# Mutating an antibody Fv against a bacterial glyoxalase/bleomycin resistance protein/dioxygenase

Target sequence (residues cited without a prefix): MKVLRIVANIETADPLAAKVFYQDILGLDILMDHGWISTFGSNQSMPVQVSFASEGGSGTPVPGLSIEVDDVDEVFVAMSSSAFEVIYGPADETWGVRRFYVRDPFGTVVNILSHRPGDQKSSRSGTVARRRPSLQRR

Starting Fv (heavy chain H: and light chain L:, each numbered sequentially): VH: EVQLVESGGGLVQPGRSLKLSCLASGSSLSDLYMKWIRQAPGKGLEWVASISGSLGRPYYADTVKGRFTISRDNARNTLYLQMTSLRSEDTALYYCAAIDLRSTYGQIDFWGPGTVVTVSS VL: EIVLTQSPTTMAASPGEKVTLNCLASSSIAYITWYQQKSGASPKLWIYGNSKLASGVPNRFSGSGSGTSYSLAISSMEAEDVATYYCLHSKVSRLLTFGAGTKLELK

Co-folded model of the target and the binder:
Amino acid sequence: MKVLRIVANIETADPLAAKVFYQDILGLDILMDHGWISTFGSNQSMPVQVSFASEGGSGTPVPGLSIEVDDVDEVFVAMSSSAFEVIYGPADETWGVRRFYVRDPFGTVVNILSHRPGDQKSSRSGTVARRRPSLQRR
Amino acid sequence: EVQLVESGGGLVQPGRSLKLSCLASGSSLSDLYMKWIRQAPGKGLEWVASISGSLGRPYYADTVKGRFTISRDNARNTLYLQMTSLRSEDTALYYCAAIDLRSTYGQIDFWGPGTVVTVSS
Amino acid sequence: EIVLTQSPTTMAASPGEKVTLNCLASSSIAYITWYQQKSGASPKLWIYGNSKLASGVPNRFSGSGSGTSYSLAISSMEAEDVATYYCLHSKVSRLLTFGAGTKLELK
């Protein structure tokens, strides 16, 4: 048996209210729309995963959703320009990401992040062997 | 206060190359989302290229992709635009512009005075 | 891709007149930004987030709109308001789109 996919569900009376935040800014496409549910996605591939956290890192709360993008600064500019509430950051974190928190149209706190390519390949001596779960926070 | 000053404009023949510079002061380039925006004589504003702050990712308008290269030197606090295969339609006043990523409204709020590029046979 | 169409191309107004400048997007967008450019000067941020005035912008200016239709208004024209006004929209990882501008002149 294999787990093939994990999808987060966000409760709302109006699924298409997601469009500005998730499609117009984040560039996700509507993959499915049955009226009572809409699924937004991209053609990017990743290993199937889910995270469990006791803290958000850097003194922040645990976000409801983490979204990795290729350019967090571009997303920050678009979210601020659209008057979405930025709660934390942008900030460079010691575990090799640049991120900010923003509230989506439904009240969900979303962690938007990019991995810093040089930092992600960091030295063999310090970063591979003893990372605490909170330092790998996304 | 962020201040931007462009240099390196001039008169060049079609097919030749030119490199523009933009010196920033009042902020580190890593805190700025930097852009090149041009204005042809008597015309409107046109985006040319951008480079993101901490990540340094470049973006280009289709009209310049493959011919222009945006880059920066964080130690010198200087943004560059390397222009090659110049055409008459590249004739414009070239502005260096910035978004301060520390600000709360994410807008292009800082502009240099511009440097003039004229491409003429 | 978004196209911004500004109208009118040129407008003249007498001191004290109400002025309205329009920016039409080719499809629905969430926000517009306005820039003022005086002759011989760099553009200045004027209105952002559709309706918020940039620092130092007089209260006679206002912005409004939603969807595809946006406007900048001046409640009472003054000589210092003579400029070209540009609307701007930015898509993430794509294009900054400027309108062609509206030149506002004193009648």

Every structure and outcome here comes from computation, and no affinity has been measured.

## L:p.Val92Leu

The mutation L:p.Val92Leu in CDR-L3 is predicted to be tolerated, with essentially no change. Valine rests against the target's Ile25, Glu74 and Val75. The longer leucine keeps only Glu74, while neighbouring L:Ser93 gains a hydrogen bond to that glutamate. Loss and gain may cancel, and the starting Fv remains the working design.

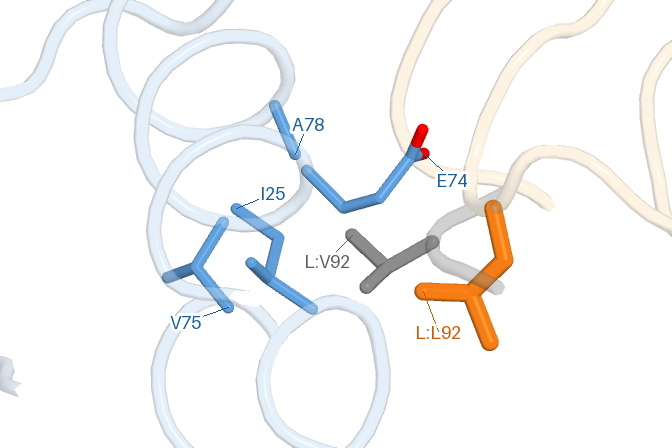
L:p.Val92Leu, with the old side chain in gray, the new one in orange and target residues Ile25, Glu74, Val75 and Ala78 in blue. These views use one predicted model apiece and draw its polar contacts as dashes; the text counts only contacts that most of the models share.

## H:p.Tyr33Lys and H:p.Gln107Asn

Together, H:p.Tyr33Lys in CDR-H1 and H:p.Gln107Asn in CDR-H3 are predicted to be severely damaging. The tyrosine lies against Asp73 and Glu74 and hydrogen-bonds to the latter, while the glutamine bonds to Ser81. The mutant cannot be placed reliably on the target. Losing the ring or shortening the amide's reach could each be responsible.

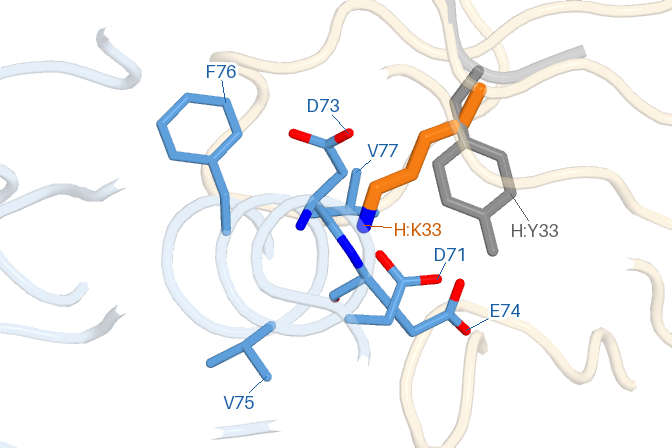
H:p.Tyr33Lys, overlaid on the earlier design's pose near target residues Asp73, Glu74 and Val77.

## H:p.Leu101Ala

Trimming CDR-H3 with H:p.Leu101Ala is predicted to be very harmful. Leucine sits against Asp73 and Phe76 on a target helix, whereas the alanine mutant finds no dependable binding position. A methyl group is probably too small to cover the nonpolar ring of Phe76.

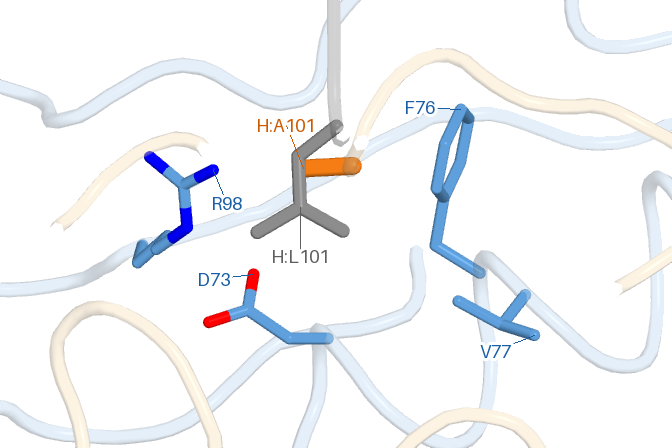
H:p.Leu101Ala, overlaid on the earlier design's pose beside target residues Asp73, Phe76, Val77 and Arg98.

## H:p.Leu55Ile

In CDR-H2, H:p.Leu55Ile is predicted to be advantageous. Leucine contacts only Asp71, but isoleucine also reaches Val72 and Arg98. Elsewhere, H:Ser52 gains a hydrogen bond to Asp73 and L:Lys91 meets Asp24. These side chains are isomers, so the benefit probably comes from shape, with branching nearer the backbone fitting better. This mutant becomes the working design.

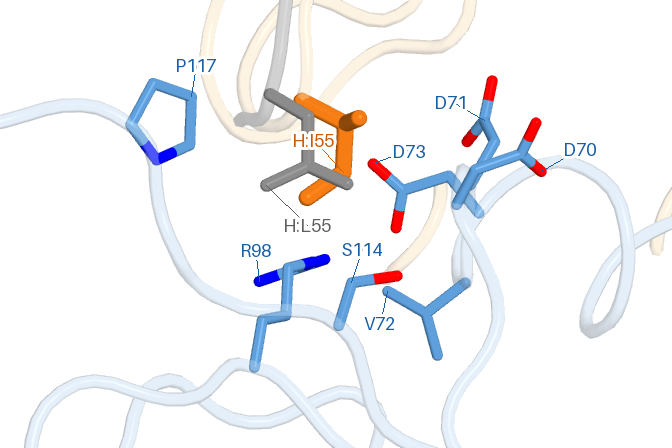
H:p.Leu55Ile among target residues including Asp71, Val72 and Arg98.

## H:p.Ser54Lys and H:p.Ile55His

The adjacent CDR-H2 mutations H:p.Ser54Lys and H:p.Ile55His are predicted to be highly damaging. Both outgoing residues touch Arg98, and isoleucine also covers Asp71 and Val72. No trustworthy pose emerges for the mutant. Lysine may be repelled by the arginine, or histidine's flat, polar ring may fit poorly, but their effects cannot be separated.

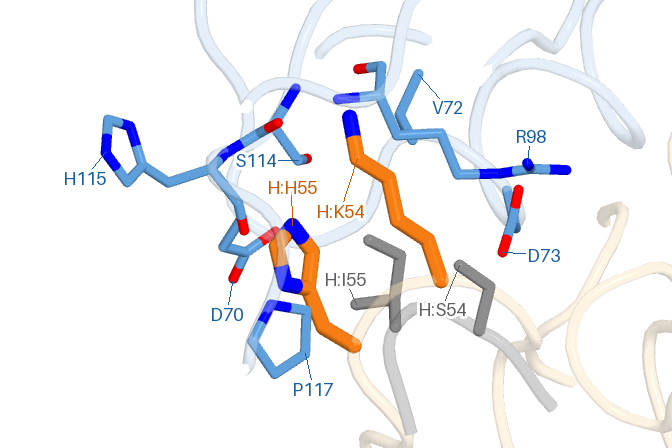
H:p.Ser54Lys and H:p.Ile55His, superposed on the earlier design's pose near target residues Val72, Asp73 and Arg98.

## H:p.Tyr59Gly

Removing a CDR-H2 ring through H:p.Tyr59Gly is predicted to be harmful. Tyrosine hydrogen-bonds to Asp71 and leans on Asp71 and Glu74, while glycine makes no lasting contact. H:Ser52 switches its bond from Asp73 to Asp71, and the backbones of H:Gly53 and H:Ser54 bond to Asp73. These new bonds apparently fail to replace the tyrosine.

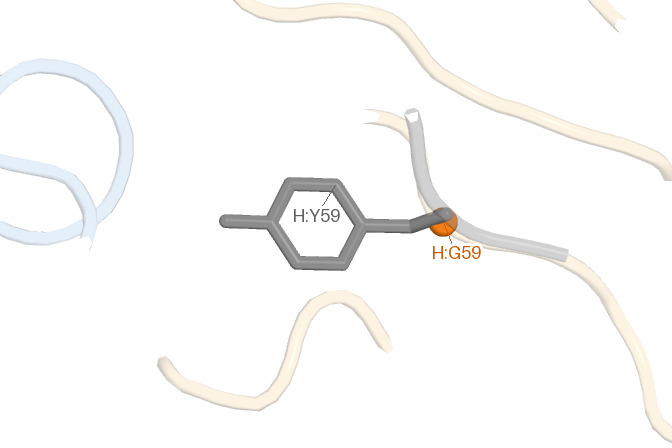
H:p.Tyr59Gly, with the old binder laid onto the new pose and no target residue near enough to draw.

## L:p.Lys91Val

The CDR-L3 mutation L:p.Lys91Val is predicted to be helpful. Lysine touches Asp24 without forming a salt bridge. Valine keeps that contact and adds Ile25, although L:Tyr31 in CDR-L1 loses touch with Ser81. A compact nonpolar side chain plausibly suits Ile25 better than a flexible, charged one. The working design now carries H:Ile55 and L:Val91.

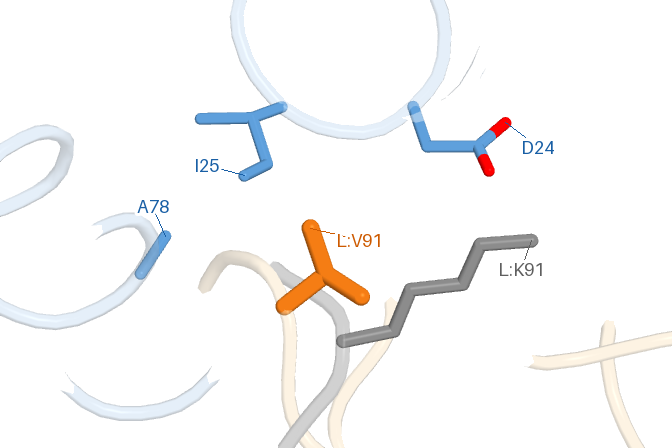
L:p.Lys91Val beside target residues Asp24, Ile25 and Ala78.

## H:p.Ile55Leu

Restoring the original CDR-H2 residue with H:p.Ile55Leu is predicted to be strongly damaging. Isoleucine here contacts Asp71, Val72, Asp73 and Arg98. Leucine gives up Val72 and Asp73 and picks up Arg116. H:Ser52 also loses its bond to Asp73, and L:Tyr31 trades Ala83 for Ser81. The preference for isoleucine therefore holds with either lysine or valine at L:91.

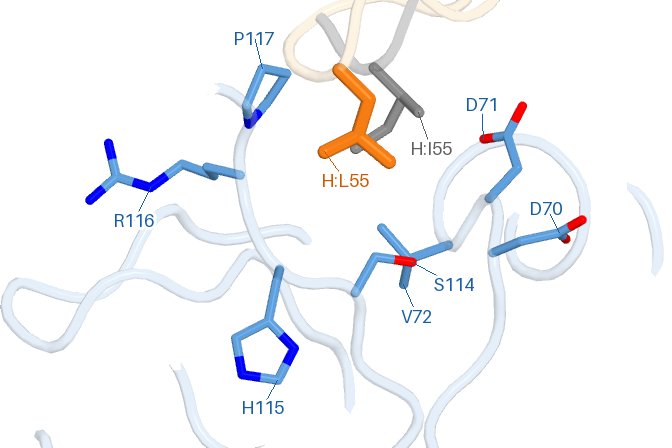
H:p.Ile55Leu near target residues including Asp71, Val72 and Arg116.

## H:p.Ser54Glu

Placing an acid in CDR-H2 with H:p.Ser54Glu is predicted to be very harmful. Like serine, glutamate touches Arg98, but it also brings its negative charge close to Asp92. Its backbone and that of H:Gly53 gain bonds to Asp73, while H:Ile55 loses that aspartate and H:Ser52 shifts to Asp71. Repulsion from Asp92 likely outweighs any attraction to the arginine.

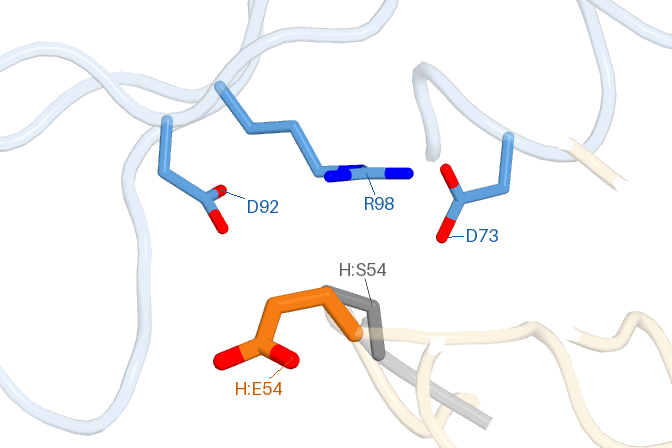
H:p.Ser54Glu with target residues Asp73, Asp92 and Arg98.

## H:p.Arg57Tyr and H:p.Ile99Val

Combining H:p.Arg57Tyr in CDR-H2 with H:p.Ile99Val in CDR-H3 is predicted to be highly advantageous. Tyrosine gives up arginine's salt bridge to Asp70, stays against Asp70 and Asp71, and adds a backbone hydrogen bond to Asp71. At H:99, the smaller valine only grazes Val77, where isoleucine packs.

Nearby, H:Ile55 leaves Asp73 and reaches Ser114 and Arg116, H:Ser52 moves its bond from Asp73 to Asp71, and H:Tyr59 loses a bond to Asp71. The ring may seat CDR-H2 better, or the smaller valine may let the interface settle, and neither mutation is tested alone. Both enter the working design.

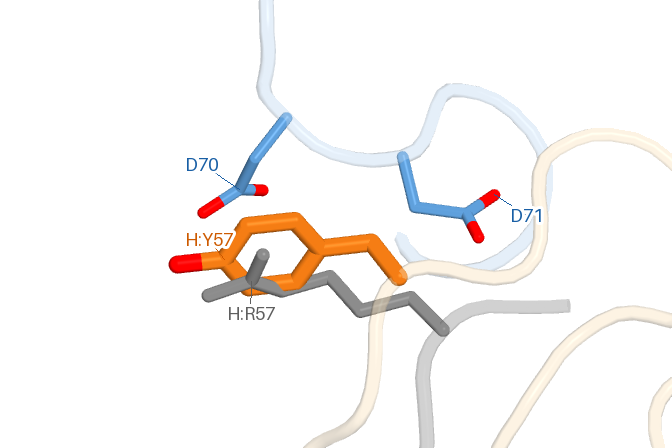
H:p.Arg57Tyr beside target residues Asp70 and Asp71.

## H:p.Tyr33Trp

Enlarging the CDR-H1 ring with H:p.Tyr33Trp is predicted to be severely damaging. Tyrosine lies along Asp73, Glu74 and Val77 and hydrogen-bonds to Glu74. With tryptophan, the Fv's placement becomes uncertain. Aromatic character alone seems insufficient, perhaps because this helix face needs tyrosine's size or its hydroxyl.

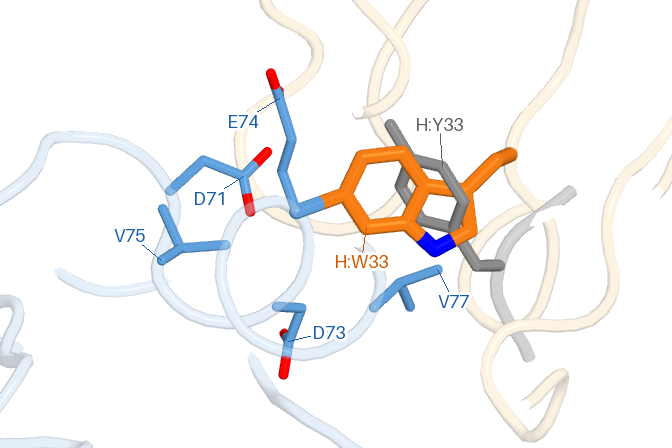
H:p.Tyr33Trp near target residues including Asp73, Glu74 and Val77.

## H:p.Ile55Gly and L:p.Val92Gly

The mutant carrying H:p.Ile55Gly and L:p.Val92Gly is predicted to suffer substantial harm. In CDR-H2, the packing against Asp71, Val72, Arg98, Ser114 and Arg116 disappears. In CDR-L3, contact with Ile25 and Glu74 gives way to a faint brush with Glu74, Val77, Ala78 and Ser81. Hydrogen bonds rearrange around H:Ser54, H:Tyr57 and H:Tyr59. Lost packing or added flexibility in either loop could explain the result.

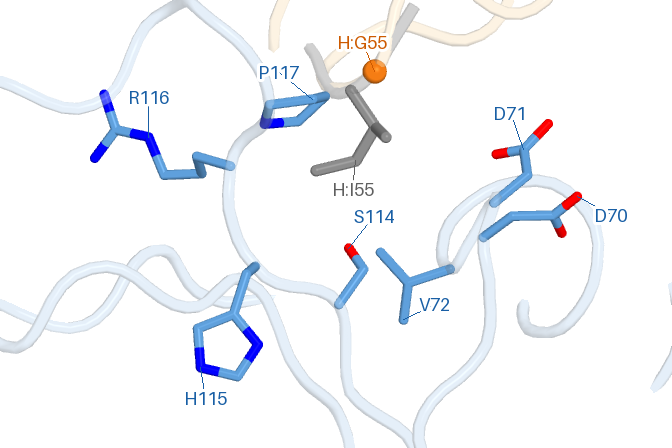
H:p.Ile55Gly among target residues including Asp71, Val72, Ser114 and Arg116.

## H:p.Tyr57Trp

On its own, H:p.Tyr57Trp is predicted to be very harmful. Tryptophan still lies against Asp70 and Asp71, but the backbone bond to Asp71 is gone. H:Ser52 returns to Asp73, and H:Ile55 loses Ser114 and Arg116. The bulkier ring appears to shift CDR-H2, costing its neighbours contacts too.

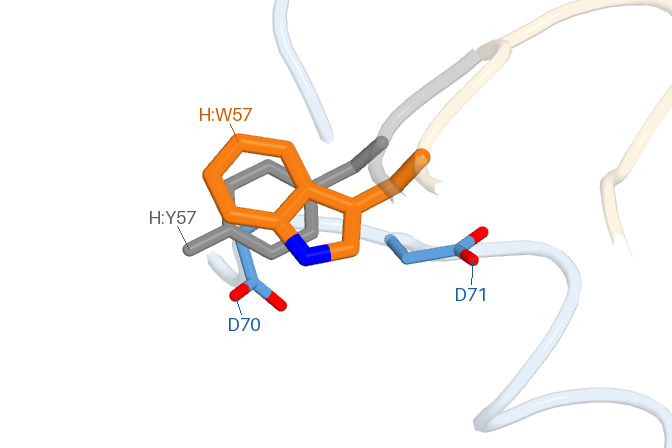
H:p.Tyr57Trp next to target residues Asp70 and Asp71.

## H:p.Ile55Arg and H:p.Tyr57Lys

Adding positive charge to CDR-H2 through H:p.Ile55Arg and H:p.Tyr57Lys is predicted to be strongly damaging. Arginine abandons isoleucine's broad packing and merely skims Pro117. Lysine forms a salt bridge with Asp70 but lacks tyrosine's hold on Asp71. H:Tyr59 loses Asp70 and bonds to the side chain of Asp71 instead of its backbone, while H:Ser54 bonds to Asp73. Complementary charge seems a poor substitute for close fit here.

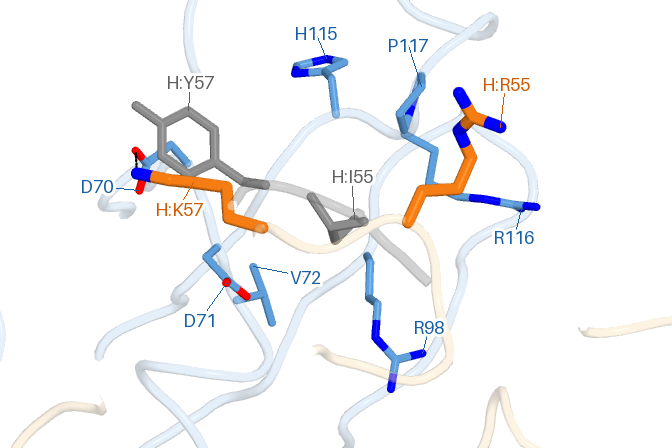
H:p.Ile55Arg and H:p.Tyr57Lys with target residues including Asp70, Asp71, Arg98 and Pro117.

## H:p.Ile55Met and H:p.Leu101Trp

As a pair, H:p.Ile55Met in CDR-H2 and H:p.Leu101Trp in CDR-H3 are predicted to be highly harmful. Isoleucine fits the patch around Val72 and Arg98, and leucine meets Asp73 and Phe76. The mutant's pose is too uncertain to assign new contacts. Methionine lacks the branch and tryptophan may crowd the helix, so either could contribute.

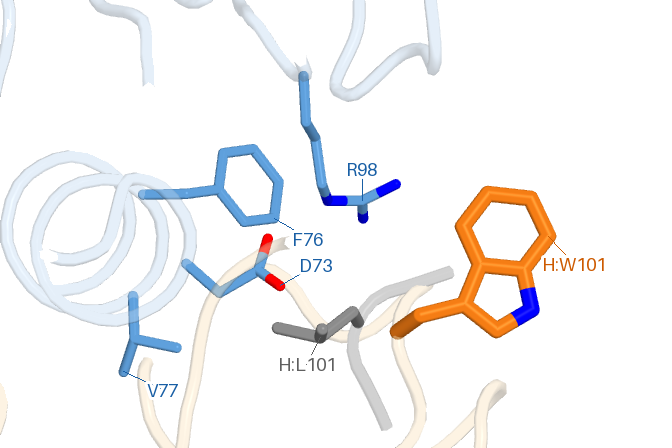
H:p.Leu101Trp, set onto the earlier design's pose beside target residues Asp73, Phe76, Val77 and Arg98.

## H:p.Tyr33Arg and L:p.Ser93Asp

Introducing H:p.Tyr33Arg in CDR-H1 alongside L:p.Ser93Asp in CDR-L3 is predicted to be severely damaging. Both original residues hydrogen-bond to Glu74, the serine through backbone and side chain alike. The mutant yields no convincing complex. Aspartate may repel Glu74, and arginine may fail to reproduce the ring's packing along the helix. The working design is unchanged.

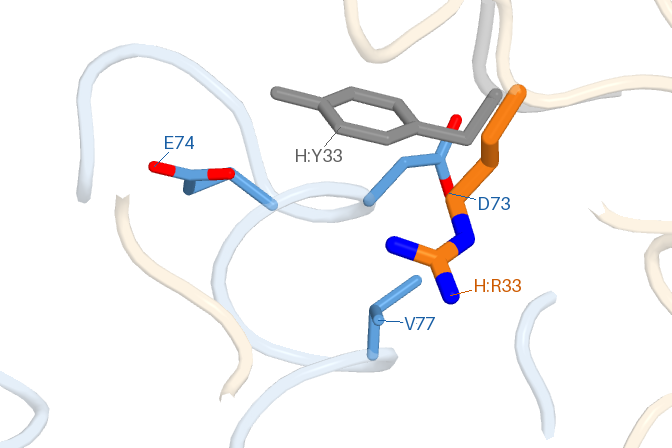
H:p.Tyr33Arg, overlaid on the earlier design's pose near target residues Asp73, Glu74 and Val77.

## The design with H:p.Leu55Ile, H:p.Arg57Tyr, H:p.Ile99Val and L:p.Lys91Val

The best design overall carries these four mutations. Together they are predicted to be highly advantageous relative to the starting Fv, and the interface is modelled with confidence.

Final Fv: VH: EVQLVESGGGLVQPGRSLKLSCLASGSSLSDLYMKWIRQAPGKGLEWVASISGSIGYPYYADTVKGRFTISRDNARNTLYLQMTSLRSEDTALYYCAAVDLRSTYGQIDFWGPGTVVTVSS VL: EIVLTQSPTTMAASPGEKVTLNCLASSSIAYITWYQQKSGASPKLWIYGNSKLASGVPNRFSGSGSGTSYSLAISSMEAEDVATYYCLHSVVSRLLTFGAGTKLELK

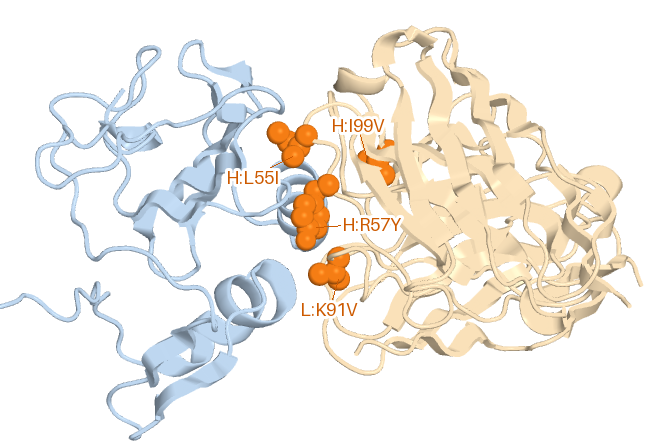
The whole final complex, with the target in pale blue, the binder in pale orange and side chains that differ from the start as orange spheres.

## What this target wants from a binder

The predictions favor uncharged, closely fitting side chains against the acidic stretch from Asp70 to Glu74. In CDR-H2, that means isoleucine at H:55, reaching Val72, Arg98, Ser114 and Arg116, with tyrosines at H:57 and H:59 over Asp70 and Asp71. Small serines complete the loop's contacts, with H:Ser52 bonding to Asp71 and H:Ser54 touching Arg98. H:Tyr57 is preferred to tryptophan, but its advantage over arginine is seen only together with H:Val99.

Along the helix, the models favor H:Tyr33 and L:Ser93 as hydrogen-bond partners for Glu74, and a medium-sized hydrophobic residue, H:Leu101, against Phe76. Near Ile25, they favor compact nonpolar residues at L:91 and L:92, with leucine tolerated at L:92.

Single mutations argue against glutamate at H:54, leucine at H:55, tryptophan at H:33 or H:57, and stripping the side chain at H:59 or H:101. Every mutant that adds lysine or arginine is also predicted to fare far worse, although each carries a second mutation. Even on this acidic surface, the predictions point toward shape and well-placed hydrogen bonds ahead of added positive charge.